Nanobody substitutions against an anti-sigma factor antagonist

The target is an anti-sigma factor antagonist from Bacillota, or possibly one domain of it.

Target sequence: MGLEILKKFDKDDNQWVVSPIGEIDIYTSDEFKNMLLQLVEEEGTDITIVGDSLEYIDSTGLGVLISILKKLKESNNTITITNIKPSIKKLLELTSLDKVFIIKE

Starting nanobody, numbered sequentially along the chain: QVQLQESGGGLVQAGGSLRLSCAASGSLSSNKSMGWYRQAPGKQRELVAHSNSRGIPYYADSVKGRFTISRDNAKNTVYLQMNSLKPEDTAVYYCNAIDNSDRYDSKDYWGQGTQVTVSS

The two are predicted to dock like this:
């Protein structure tokens, strides 16, 4: 199971833009978490997850996003998730996480 | 500056095979990933396969079991072995490399593309 993460700090909007490529599951979720924690330590800002190349995410990956959001809320920041596959959007809806994250098309 | 050059595209019958190559010129860190996207006429570019910085692959569902990505780090080259080709695989195939060594911004590189045409 492979994951690569494309990251960019958007100075104009003062936020991280993070594009996972591949799969976020039990084999890759620690890598995803460590990357996001490193970004938050570098700049504690909003994070937008761009899902164009995100092929799969399971409960371990969603747990990572929840733990990062909890840390971000300490500084009044949030997570936005965009351009995800319909199957991933349905997973967020079934778990009610679509009410926790900002979901954009 | 890094440049990516694809090769190996062409015309092939359905059920046939092709092997694409992409060579990177210039200096890439050892922390790079390399892979392939494709774009059919009138469609958005889509992920086909990527090999992360540790050489661990992932594949789009549409190509799983038929395509195999491999890389030769000494040559800064990535390969895509495409077997059991279908007309639906017809597209321009683009090489992509991502270098994540910078703390803030990934470096994202694209090739010019190589045409793959699968006839029925």

Every structure and every change in binding here is a computed prediction, unconfirmed by measurement.

1. We begin with N52G and S106Y. The binder's N52, in CDR2, hydrogen-bonds to the backbone of target L3, while S106, in CDR3, rests against target L6 and bonds to the backbone of K7. For this variant, binding probably deteriorates sharply, and the starting design remains the parent. No reliable pose emerges. Glycine removes a bonding side chain and tyrosine may crowd the target strand, so either could be responsible.

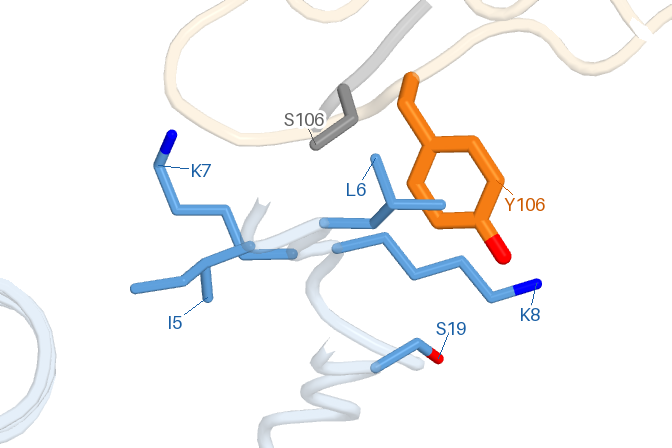
S106Y beside target L6 and K7, with the old side chain gray, the new one orange and target residues blue, as in all close-ups. Dashes in these pictures mark polar contacts in a single prediction; the discussion ignores those that don't recur across predictions.

2. Next come Y104S and D108S, in CDR3. Y104 touches target F9, W16, E42 and E43, hydrogen-bonding to the last, and D108 lies against target L6. Engineered into the parent, the pair is predicted to roughly preserve binding, and is not kept. S104 still meets W16 and bonds to E42, while S108 only grazes L6. Binder R103 loses its salt bridge to target E42, but D105 gains one to target K8, so the changes may offset each other.

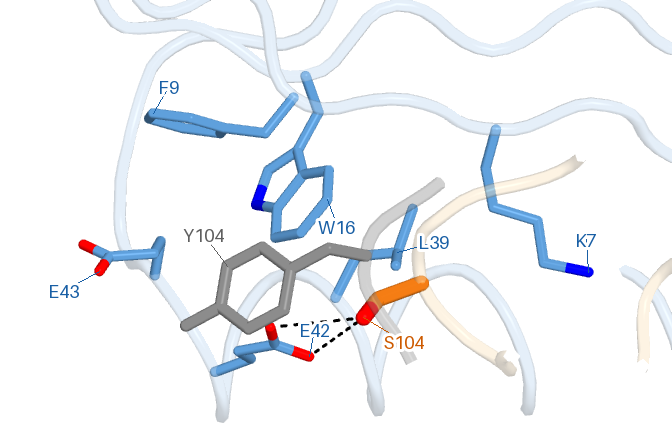
Y104S with target F9, W16, E42 and E43.

3. Y58R replaces a CDR2 ring lying over target G2 and G22. N100T replaces a CDR3 residue that hydrogen-bonds to target E4, I5 and K7. The predicted consequence is that binding worsens greatly, so the parent stays. The complex cannot be modeled with confidence. A charge may suit the glycine patch poorly, or branched threonine may sit awkwardly against the strand.

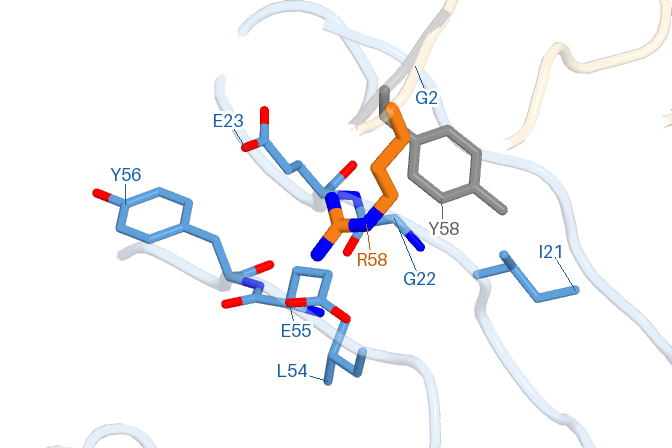
Y58R, laid onto the parent's pose, near target G2, I21 and G22.

4. Now take P57I and S106N. P57, in CDR2, just brushes target M1 and G2, and S106 bonds to the backbone of target K7. With these substitutions, the binder likely ranks far below the parent, and we drop them. Its placement is uncertain. Asparagine may be too large for the serine's spot, although isoleucine could also disturb CDR2.

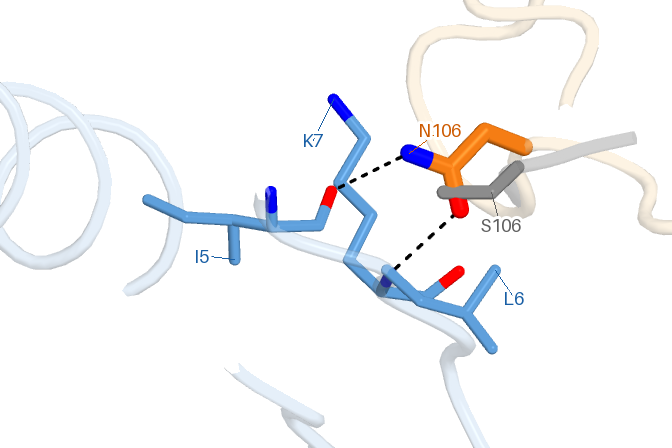
S106N beside target I5, L6 and K7.

5. R103Y and Y104W alter neighbors in CDR3. R103 forms a salt bridge with target E42, and Y104 reaches target F9, W16, E42 and E43. Once both are in place, the binder is expected to bind much more loosely, so neither is kept. There is no trustworthy pose to inspect, but two bulky rings side by side may be hard to accommodate.

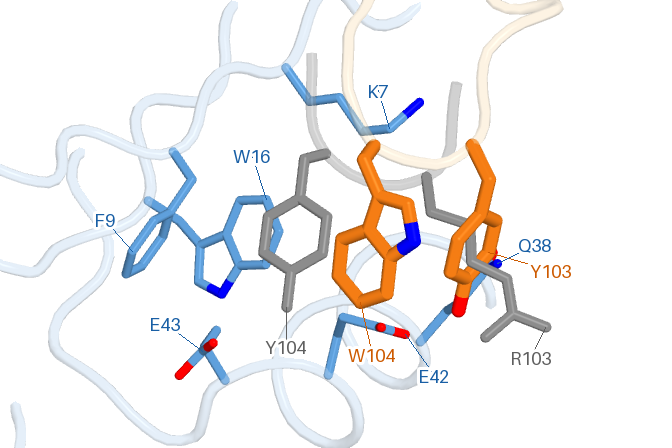
R103Y and Y104W, laid onto the parent's pose, near target W16, E42 and E43.

6. R54K and P57G both fall in CDR2, where R54 makes a salt bridge with target E31 and P57 skims target M1 and G2. The modeled pair appears to leave binding essentially unaffected, and the parent stands. K54 hardly reaches E31, and G57 has no lasting contact. This suggests that neither the full salt bridge nor the proline is essential.

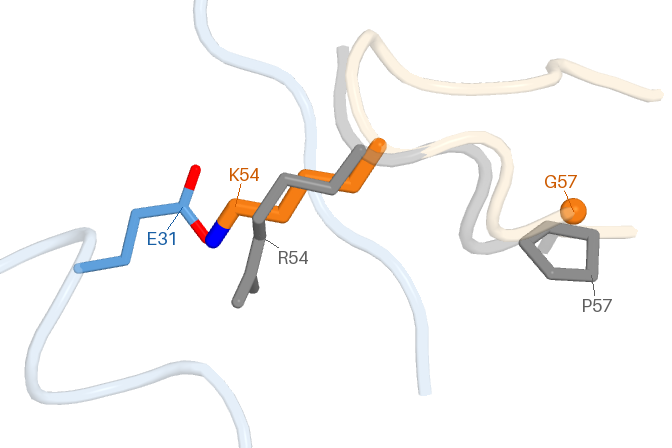
R54K and P57G with target E31.

7. I98T changes a CDR3 residue that leans on target L6, and Y104W enlarges the ring beside target W16 and E43. For this variant, binding probably deteriorates severely, and we keep the parent. No dependable pose is found. Tryptophan has now appeared in two heavy losses, which makes its bulk suspect, but threonine also offers L6 less hydrophobic surface.

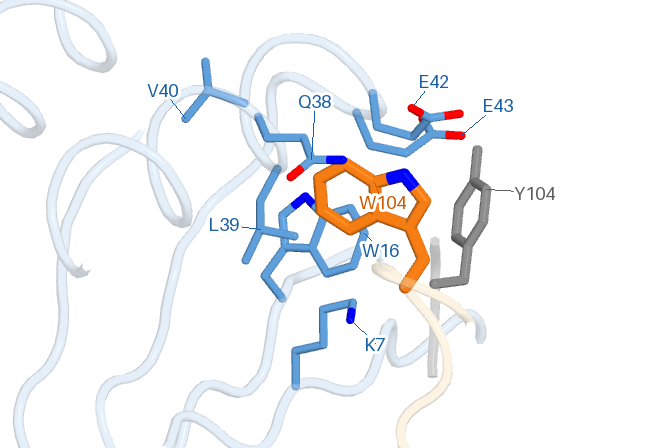
Y104W, laid onto the parent's pose, near target W16, E42 and E43.

8. Next are S33Y and D102P. S33, in CDR1, sits against target E4, and D102, in CDR3, hydrogen-bonds through its backbone to target K7. Built into the parent, they are predicted to loosen binding greatly, and are discarded. The binder has no clear position on the target. Tyrosine may overfill the space by E4, while proline restricts the loop and lacks a backbone NH.

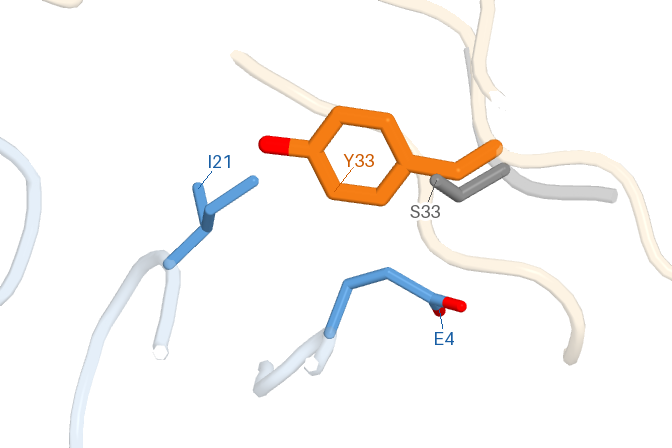
S33Y near target E4 and I21.

9. D105E and D108E lengthen two acidic side chains in CDR3. D105 touches target K8 and bonds to the backbone of F9, and D108 touches target L6. Here the prediction is that binding holds, and the parent is unchanged. The glutamates still meet K8 and L6. The bond from 105 to F9 disappears, but binder Y104 gains a backbone bond to F9, perhaps compensating.

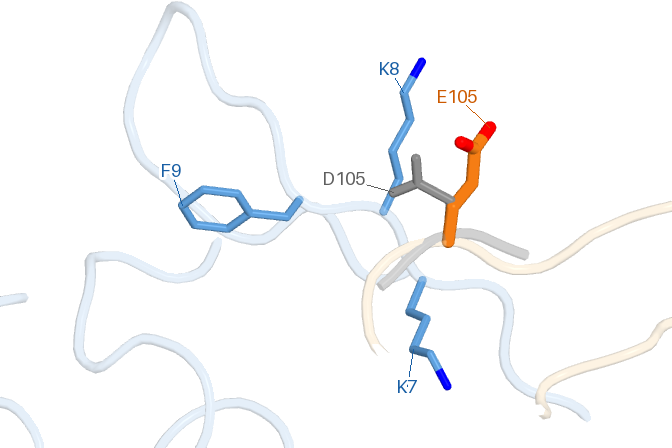
D105E beside target K7, K8 and F9.

10. Y58F removes the hydroxyl from the ring over target G2 and G22. D102S removes a charge from a residue whose backbone bonds to target K7. With these, the binder likely ranks far above the parent, and it becomes the new parent. F58 extends its contacts to target L3 and I21, and S102 keeps the K7 bond. Binder I98 also shifts from target L6 to E4. A fully nonpolar ring plausibly suits the patch, and losing a negative charge may help against an acidic target, but we cannot divide the credit.

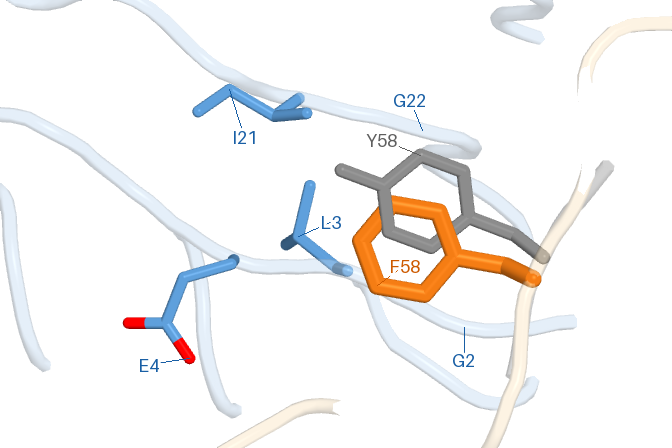
Y58F with target G2, L3, I21 and G22.

11. We turn to I98V and Y104F. I98 now touches target E4. Y104 lies against target W16, E42 and E43, with hydrogen bonds to E43 and K7. Once substituted, the binder is expected to bind far more loosely, so the parent stays. V98 meets L6, F104 keeps W16 and E42 but loses its hydrogen bonds, and binder F58 slides off target G2 and L3. The missing hydroxyl may matter, as may the shorter side chain at 98.

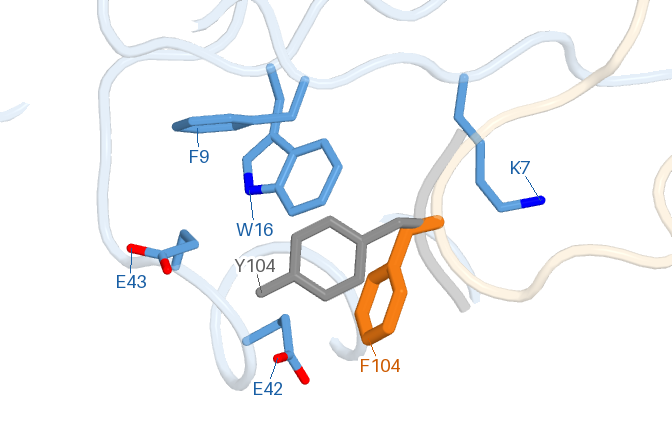
Y104F with target K7, W16, E42 and E43.

12. I98V returns, this time with S106A. I98 contacts target E4, while S106 lies along target L6 and K7, bonding to the K7 backbone. In the model, the pair appears to impair binding severely, and we set it aside. The pose is unresolved. Alanine cannot replace serine's hydroxyl bond, but valine is common to this loss and the last, so both remain suspects.

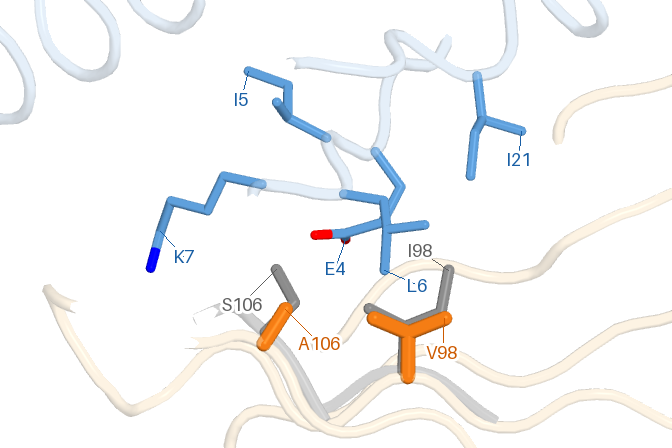
I98V and S106A, laid onto the parent's pose, near target E4, L6 and K7.

13. F58I swaps the ring that covers target G2, L3, I21 and G22 for an aliphatic group. N100S shortens a residue bonded to target E4 and the I5 backbone. For this variant, binding probably improves, and it takes over as parent. I58 keeps G2, L3 and I21. S100 gives up E4, retains I5 and adds a backbone bond to K7, while binder I98 returns to target L6. Position 58 seems to need hydrophobicity more than a ring, and unbranched serine may fit the strand well, though neither is tested alone.

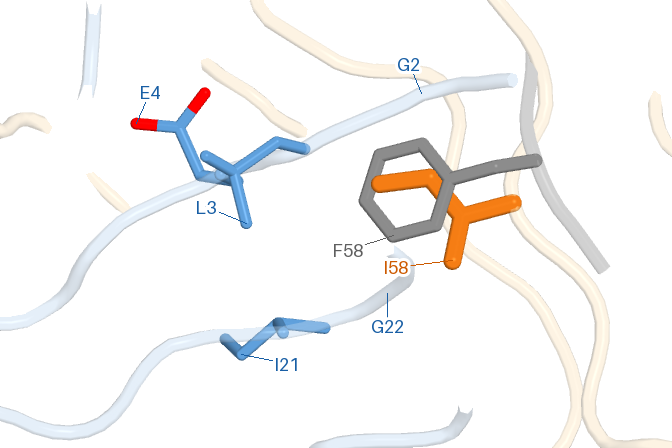
F58I with target G2, L3, I21 and G22.

14. Now consider R54Y and Y104K. R54 pairs with target E31, and in this parent Y104 rests on target E42. Introduced together, they are predicted to loosen binding drastically, and are not carried forward. No convincing pose appears. Lysine might seem a match for the nearby glutamates, so the neutral ring facing E31 may be at fault, but that is unproven.

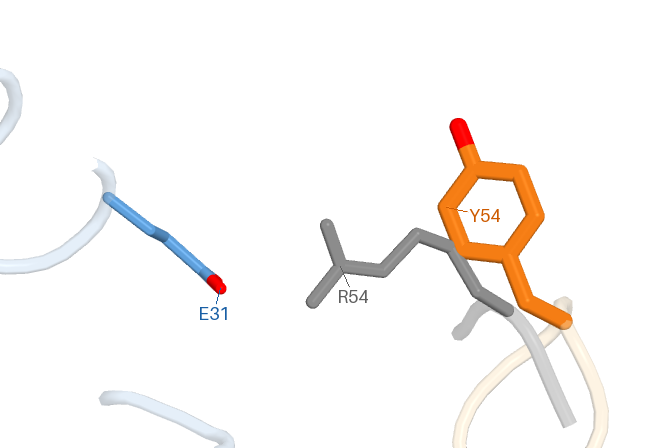
R54Y, laid onto the parent's pose, near target E31.

15. R103H and Y104T both concern target E42, which forms a salt bridge with R103 and touches Y104. The computed consequence is that binding stays about level, and we retain the parent. H103 makes only glancing contact with E42, and T104 bonds through its backbone to target K7. Apparently the salt bridge and the ring are dispensable while CDR3 still holds the strand.

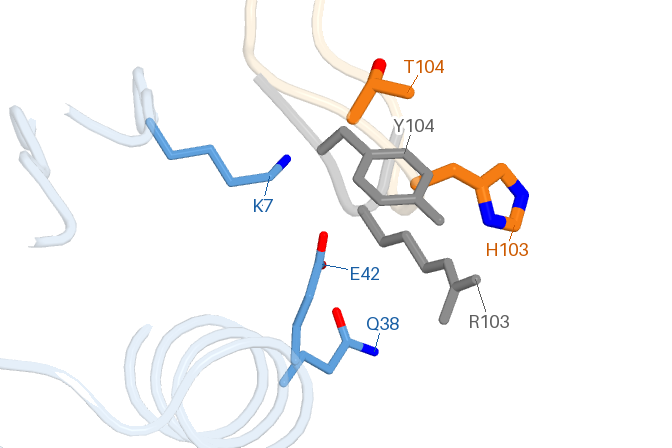
R103H and Y104T with target K7, Q38 and E42.

16. R54Y is now paired with I98G, changing the residues that meet target E31 and L6, respectively. With these, the binder likely ranks far below the parent, which stays. The modeling settles on no firm pose. Tyrosine at 54 again accompanies a large loss, but glycine also strips away the side chain that covered L6.

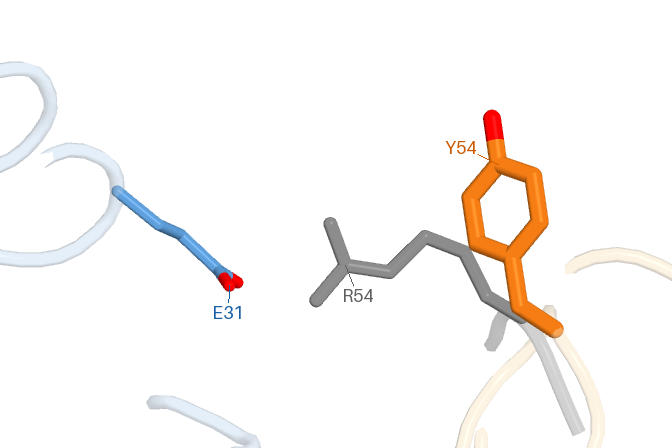
R54Y, laid onto the parent's pose, with target E31.

17. S33K and N52Y enlarge neighbors at the start of the target strand, where S33 touches E4 and N52 bonds to the L3 backbone. Once they are installed, the binder is expected to bind much more loosely, so we drop both. Its placement is unreliable. Lysine could in principle pair with E4, but there may be too little room, and tyrosine removes the amide that held L3.

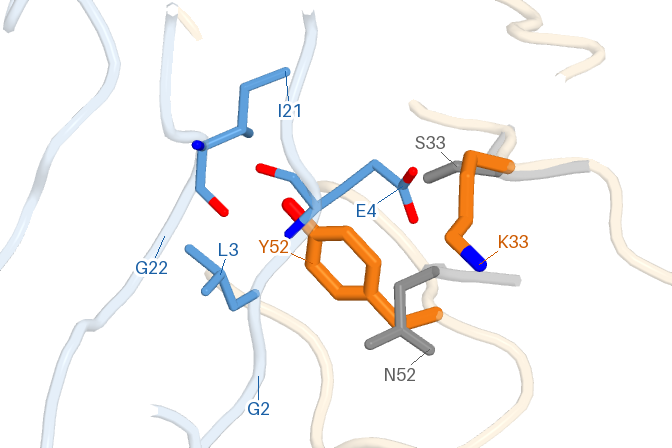
S33K and N52Y, laid onto the parent's pose, near target L3, E4 and I21.

18. N31D, in CDR1, and K107L, in CDR3, change residues that have no persistent contact with the target. What we model here appears to enhance binding, and this variant becomes the parent. Neither new residue makes a lasting contact either, so direct contacts do not explain the gain. An effect on loop shape is possible.

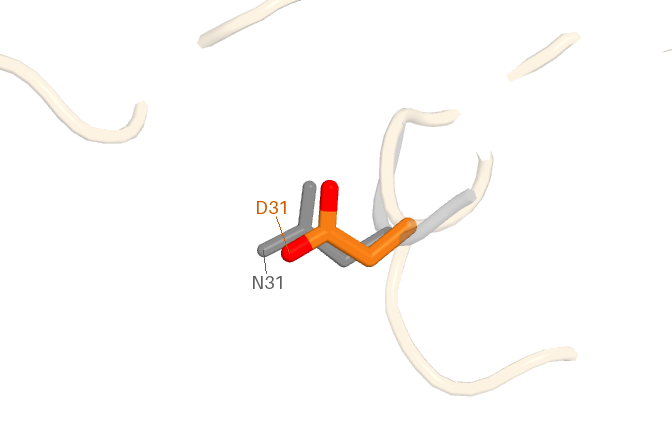
N31D, with no target residue close enough to be drawn.

19. S33N and S106L replace the serine against target E4 and the serine bonded to the backbone of target K7. For this variant, binding probably deteriorates sharply, and the parent stands. No credible pose results. Both side chains grow and leucine has no hydroxyl, so crowding or a lost bond could explain it.

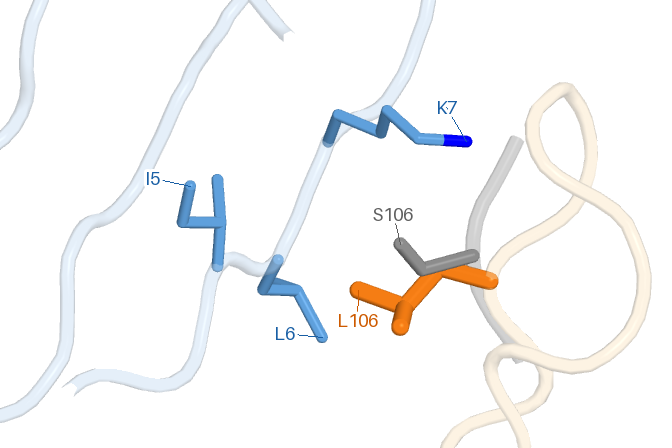
S106L, laid onto the parent's pose, beside target I5, L6 and K7.

The best design overall is variant 18, which carries N31D, Y58I, N100S, D102S and K107L. It has a confidently modeled interface and is predicted to bind far better than the start.

Final sequence: QVQLQESGGGLVQAGGSLRLSCAASGSLSSDKSMGWYRQAPGKQRELVAHSNSRGIPIYADSVKGRFTISRDNAKNTVYLQMNSLKPEDTAVYYCNAIDSSSRYDSLDYWGQGTQVTVSS

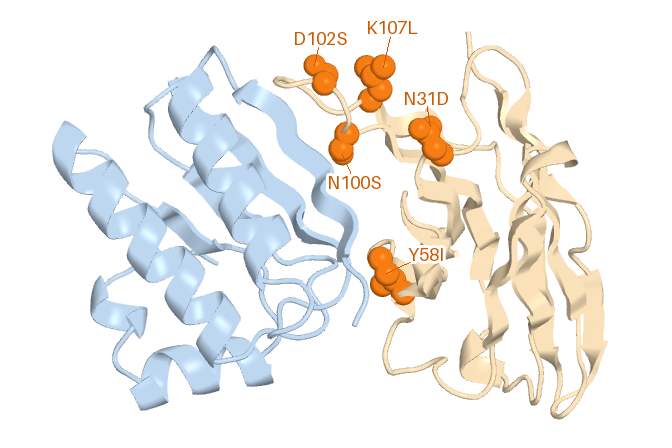
The whole final complex, with the target pale blue, the binder pale orange and side chains that differ from the start as orange spheres.

So what does this target want? The predictions favor a binder that follows its strand from L3 to F9 with hydrogen bonds, largely to the backbone. N52 holds target L3, binder S53 holds E4, S100 holds I5, S102 and S106 hold K7, and D105 holds F9. Small polar side chains suit these places, and serine also suits position 33, against target E4.

The predictions also favor nonpolar cover: isoleucine or phenylalanine at 58 over target G2, L3 and I21, framework L47 beside I21, and isoleucine at 98 against L6. The edges look more forgiving. Position 104 accepts tyrosine, serine or threonine, 103 accepts histidine, and 54 accepts lysine.

The changes to avoid are replacing S33, N52 or S106, shrinking I98, and placing tyrosine at 54, arginine at 58 or tryptophan at 104. Every variant with one of these is predicted to bind far worse, but substitutions always come in pairs, so each individual warning remains an inference.